Interviewer: The target is a putative anti-sigma regulatory factor, a serine/threonine protein kinase from Rhodococcus sp. AW25M09: MTHPPSLQRWSHTAQAESNVATTIRRRLHSWVLELGVDRSLVDDIVLGVYEALANVVEHAYSSAPETGTMTITVTYEHETLTVTISDTGTWRPPTPTTGRSHGLQLAAAVADDLSVDHRPGLGTVVTAVWSRPLAAAGRT

The starting design is a 64-residue minibinder: MTRYLRPRFVQIGDRLLLVVPFIDPRGRLHIARMDATPYMPQLLRRFREVERRGDGRYYRPRRR

Where do they meet?

Designer: The binder's first strand pairs with the target's strand at Leu114 and Val116. Its sheet covers the target helix bearing Gln105, Leu106 and Ala109, while its own helix and tail approach the target's Leu41, Asp44 and Asp112. All structures and outcomes here are computed, and none is confirmed by experiment.

Interviewer: Does Q42E make this a better or a worse binder, as predicted?

Designer: A far worse one. Gln42, on the binder's helix, only grazes the target's Asp43 and Leu47, yet glutamate leaves no reliable pose. It probably brings a negative charge too near the target's Asp43 and Asp44. The starting design remains the template.

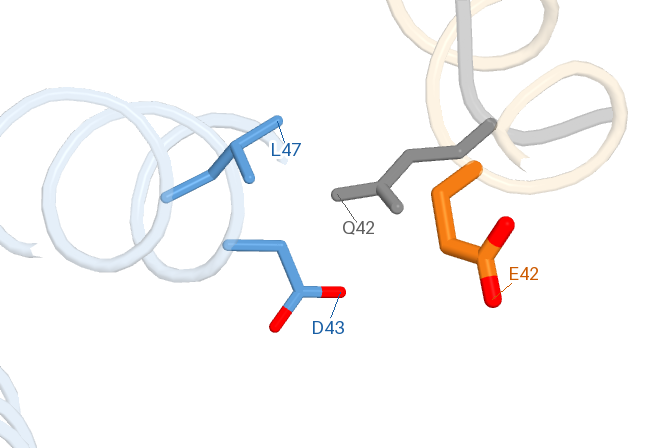
Q42E is shown beside the target's Asp43 and Leu47, with the old side chain gray, the new one orange and target residues blue. Dashes in these pictures mark polar contacts in a single prediction; some don't hold up in repeat predictions, and the text doesn't count them.

Interviewer: Does L18N/R33I hurt predicted binding?

Designer: Yes, it does, and the placement becomes uncertain. The binder's Leu18, in its third strand, rests on the target's Gln105, Leu106 and Ala109, whereas Arg33, a strand over, just brushes Gln105. Polar asparagine plausibly suits that largely nonpolar patch poorly, but the two replacements cannot be separated. Neither is kept.

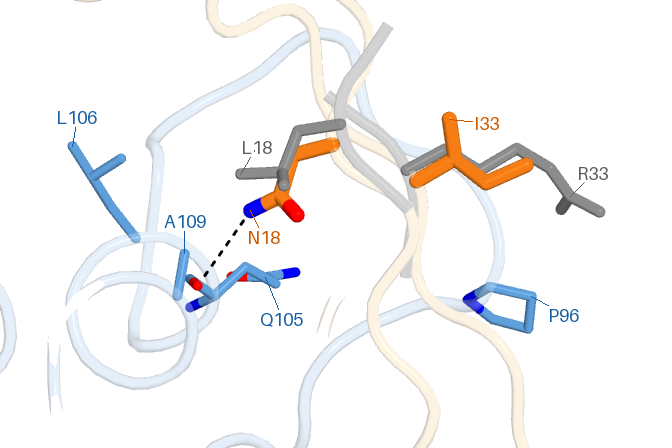
L18N/R33I is shown with the target's Gln105, Leu106 and Ala109.

Interviewer: Suppose I'm considering ordering R63H. Should I expect it to bind better or worse than the template?

Designer: Better; predicted binding improves. Arg63, in the binder's tail, touches the target's Leu41, forms a salt bridge with Asp112 and hydrogen-bonds to the Ser131 backbone. Histidine makes no lasting contact, but the binder's Arg64 takes over Leu41 and the salt bridge. Its Arg46 also leaves the target's Val110 and bonds to the Ser40 backbone. Perhaps one arginine fits this corner better than two competing ones. R63H enters the template.

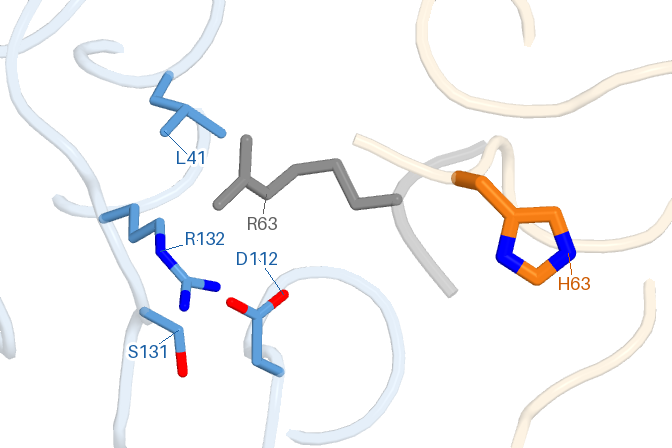
R63H is shown with the target's Leu41, Asp112 and Ser131.

Interviewer: How does R46Y/R64L alter modelled recognition of the target?

Designer: Recognition worsens greatly, with no dependable pose. Arg46, on the binder's helix, pairs with the target's Asp44. The binder's Arg64 pairs with Asp112 and bonds to the backbone of Ser131 and Arg132. Tyrosine and leucine cannot form salt bridges, which probably matters on this acidic surface, though each one's share is unknown. The template stands.

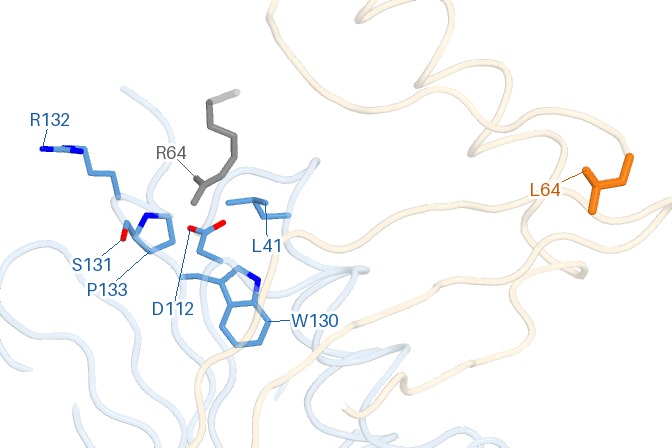
R64L, laid onto the earlier pose, is shown with the target's Leu41, Asp112, Ser131 and Arg132.

Interviewer: Is Y39A predicted to give a better or a worse binder?

Designer: A much worse one, so it is dropped. Tyr39 reaches from a binder loop to the target's Leu47 and Leu106, which lie on separate helices. With alanine, no convincing complex emerges, presumably because a methyl group cannot span the leucines as the ring does.

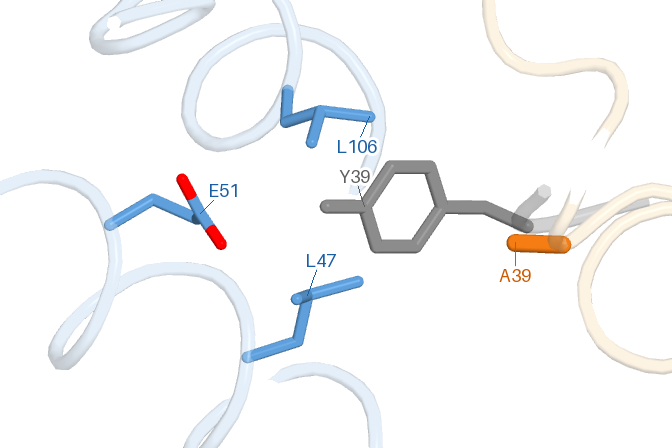
Y39A, laid onto the earlier pose, is shown with the target's Leu47 and Leu106.

Interviewer: Does P7A hurt the expected binding?

Designer: No, it is essentially unchanged. Pro7, in the loop after the binder's first strand, sits against the target's Ala109, and alanine does likewise. The binder's Arg46 loses its bond to the target's Ser40 backbone at no evident cost. The proline ring seems dispensable, but the template retains it.

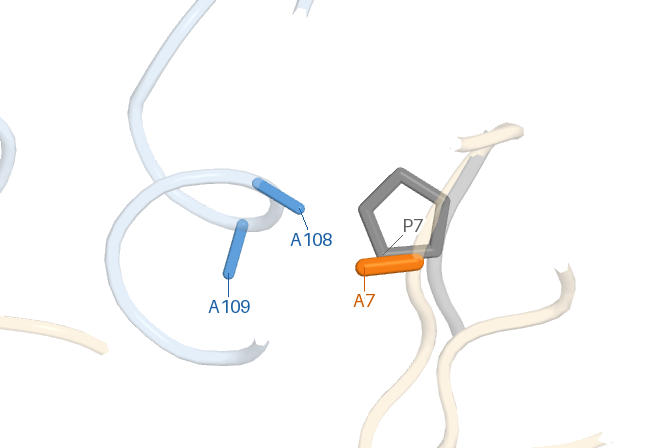
P7A is shown with the target's Ala108 and Ala109.

Interviewer: If I order P7W, is it expected to bind better or worse than the template?

Designer: Far worse; predicted binding drops sharply. The contact with the target's Ala109 gives way to an unresolved pose. Since proline and alanine both fit, I infer there is too little room against this helix for an indole ring. Pro7 stays.

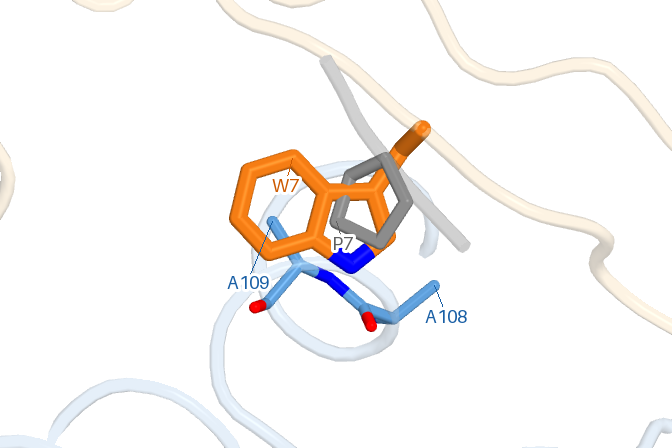
P7W is shown with the target's Ala108 and Ala109.

Interviewer: What does L18M/R46A do to predicted recognition?

Designer: It deteriorates badly, and the binder has no trustworthy placement. Methionine keeps the binder's position 18 hydrophobic over the target's Leu106 and Ala109, though with a different shape. Alanine at 46 removes the charge that pairs with the target's Asp44. I suspect that loss more, but neither replacement appears alone. Both are discarded.

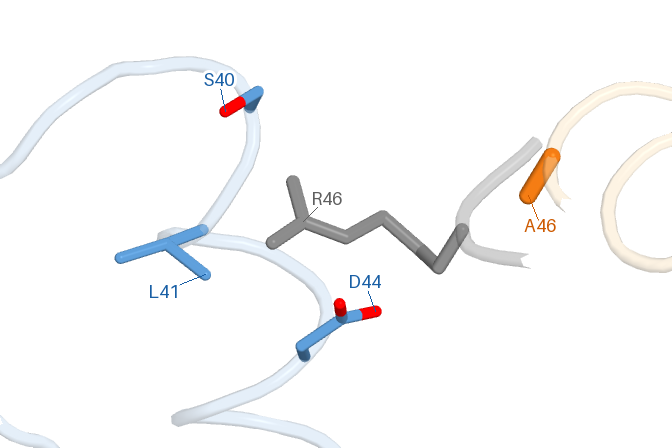
R46A, laid onto the earlier pose, is shown with the target's Ser40, Leu41 and Asp44.

Interviewer: Would you predict a better or a worse binder from R64Y?

Designer: A worse one. Tyrosine at the binder's tip holds no steady contact, giving up arginine's packing on the target's Leu41, its salt bridge to Asp112 and its bonds to the Ser131 and Arg132 backbone. This isolates position 64 and suggests that it needs a positive hydrogen-bond donor more than bulk. Arg64 stays.

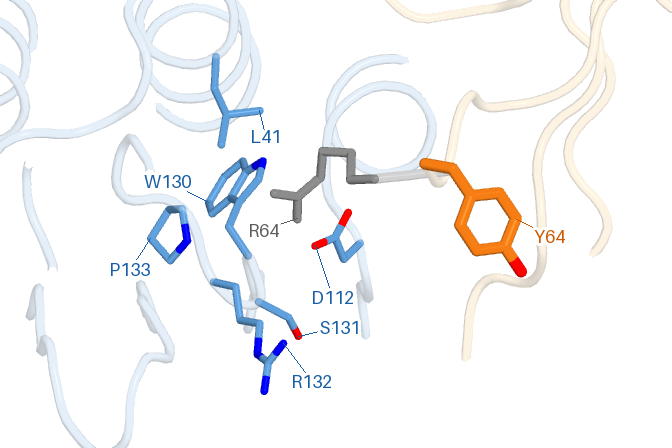
R64Y is shown with the target's Leu41, Asp112, Ser131 and Arg132.

Interviewer: Does Y39E hurt binding in the prediction?

Designer: Yes, severely, and again the pose is unreliable. Glutamate replaces the ring lying on the target's Leu47 and Leu106 with a charge, near the target's Glu51. Repulsion may contribute, but neutral alanine also fares badly, so lost hydrophobic packing is the likelier common cause. The template keeps Tyr39.

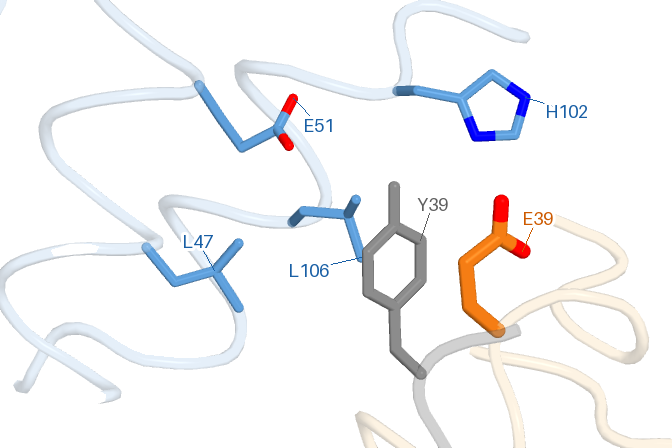
Y39E is shown with the target's Leu47, Glu51 and Leu106.

Interviewer: Would ordering P7S get me better or worse predicted binding?

Designer: Neither, it's about the same. Serine preserves the contact with the target's Ala109 and, as with alanine, the binder's Arg46 lets go of the target's Ser40 backbone. Size apparently matters more than polarity here. The template is unchanged.

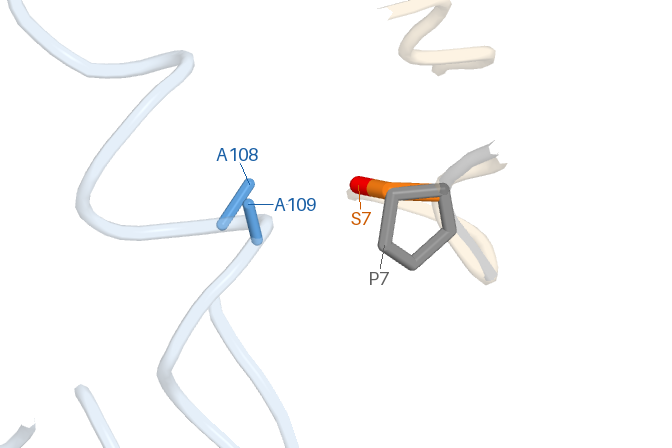
P7S is shown with the target's Ala108 and Ala109.

Interviewer: How does F9L change recognition in the model?

Designer: Recognition improves greatly, and F9L joins the template. Neither phenylalanine nor leucine, in the binder's second strand, steadily touches the target. However, the binder's Arg46 trades its Ser40 bond and Asp44 salt bridge for packing on the target's Val110 and hydrogen bonds to the backbone of Ala109 and Val110. Those lie at a helix end, where free carbonyls suit arginine. The binder's Arg64 also slips off the target's Leu41. The smaller residue may let the binder settle differently, but that link is an inference.

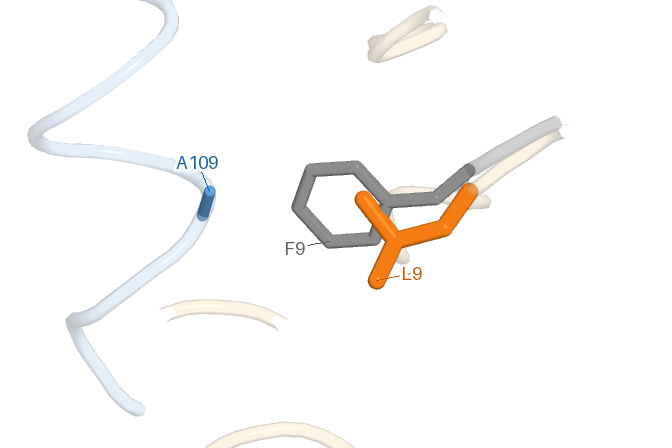
F9L is shown with the target's Ala109.

Interviewer: Is the binder predicted to be better or worse with T2Y/P7A?

Designer: Neither; it stays comparable. In the binder's first strand, Tyr2 keeps threonine's backbone bond to the target's Val116 and adds packing on Trp91 and Pro93. Ala7 still meets the target's Ala109. The binder's Phe22 and Ala32 pick up the target's Pro93 and Pro94 respectively, and Arg46 regains the Asp44 salt bridge. Why these additions bring no gain is unclear. The pair is not adopted.

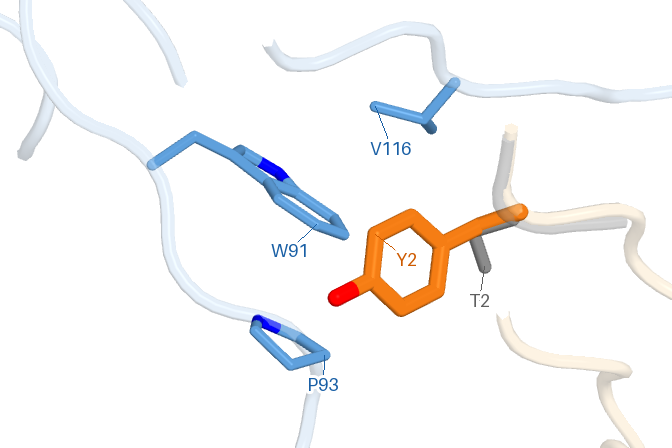
T2Y is shown with the target's Trp91, Pro93 and Val116.

Interviewer: Is Y58F expected to hurt binding?

Designer: No, predicted binding hardly changes. Position 58, in the binder's sixth strand, has no persistent target contact with either ring, so the hydroxyl seems to contribute little. The template keeps tyrosine.

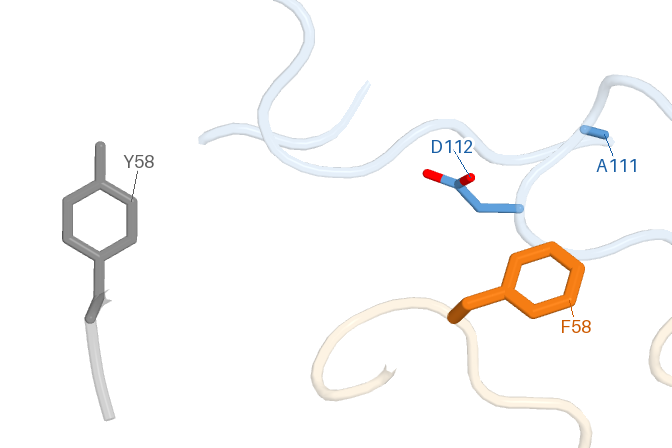
Y58F is shown with the target's Ala111 and Asp112, with the old binder laid onto the new pose.

Interviewer: Say I order R3G/R46K. Is it predicted to bind better or worse than the template?

Designer: Worse, so it is set aside. The binder's Arg46 by now pairs with the target's Asp112 and bonds to the backbone of Ala109, Val110 and Ala111. Lysine pairs with Asp44 instead and keeps only the Val110 backbone bond. Gly3 loses a faint touch on the target's Leu114. The pose shifts, and the binder's Tyr4 loses its backbone bond to Leu114 despite new packing on Leu104 and Val116. Glycine may loosen the strand, lysine may offer too few donors, or both.

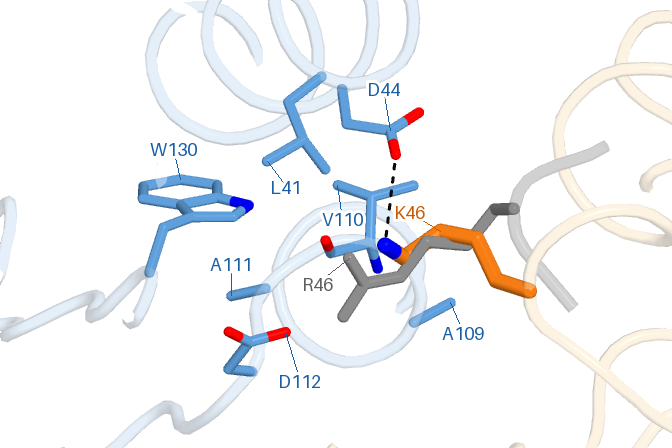
R46K is shown with the target's Asp44, Ala109, Val110, Ala111 and Asp112.

Interviewer: How does Q11R/G56A affect predicted recognition?

Designer: Recognition improves, and both enter the template. These positions, in the binder's second and sixth strands, make no sustained target contact before or after, although its Arg46 recovers the salt bridge to the target's Asp44. Added positive charge might complement the acidic site, or alanine might stiffen its strand. The contacts do not settle which replacement helps.

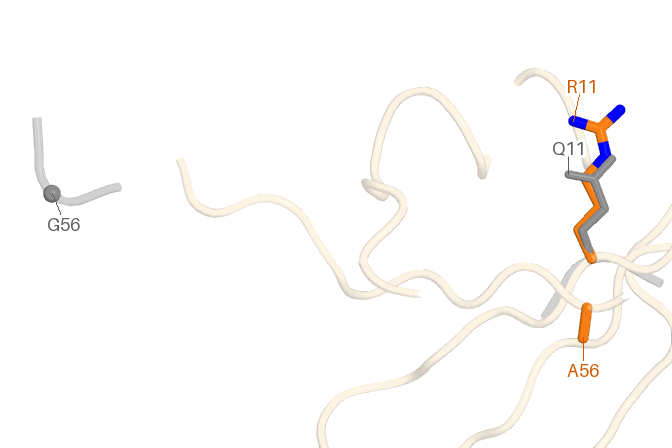
Q11R/G56A is shown with no target residue close enough to be drawn.

Interviewer: Which design comes out best overall?

Designer: The one carrying F9L/Q11R/G56A/R63H, which has a confidently modelled interface and is predicted to bind far better than the start: MTRYLRPRLVRIGDRLLLVVPFIDPRGRLHIARMDATPYMPQLLRRFREVERRGDARYYRPRHR

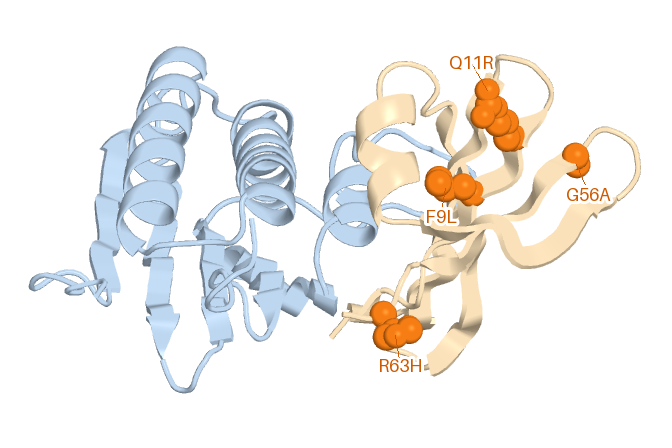
The final complex shows the target in pale blue, the binder in pale orange and the changed side chains as orange spheres.

Interviewer: What does this target want from a binder?

Designer: The predictions favor a strand that pairs with the target's Leu114 and Val116, here through the binder's Tyr4 and Thr2. Beside it, they favor hydrophobic cover: the binder's Leu18 over the target's Leu106 and Ala109, and its Tyr39 across Leu47 and Leu106. They also favor arginine at binder positions 46 and 64, engaging the target's Asp44, Asp112 and nearby backbone, although the evidence for 18 and 46 comes from paired replacements.

Binder position 7 does best small, and neutral Gln42 ends up hydrogen-bonding to the target's Asp44 and the Asp43 backbone. The predictions argue against acids at binder positions 39 and 42, shrinking Tyr39, or bulk at 7. They also reward looking beyond direct contacts, since none of the retained side chains steadily touches the target.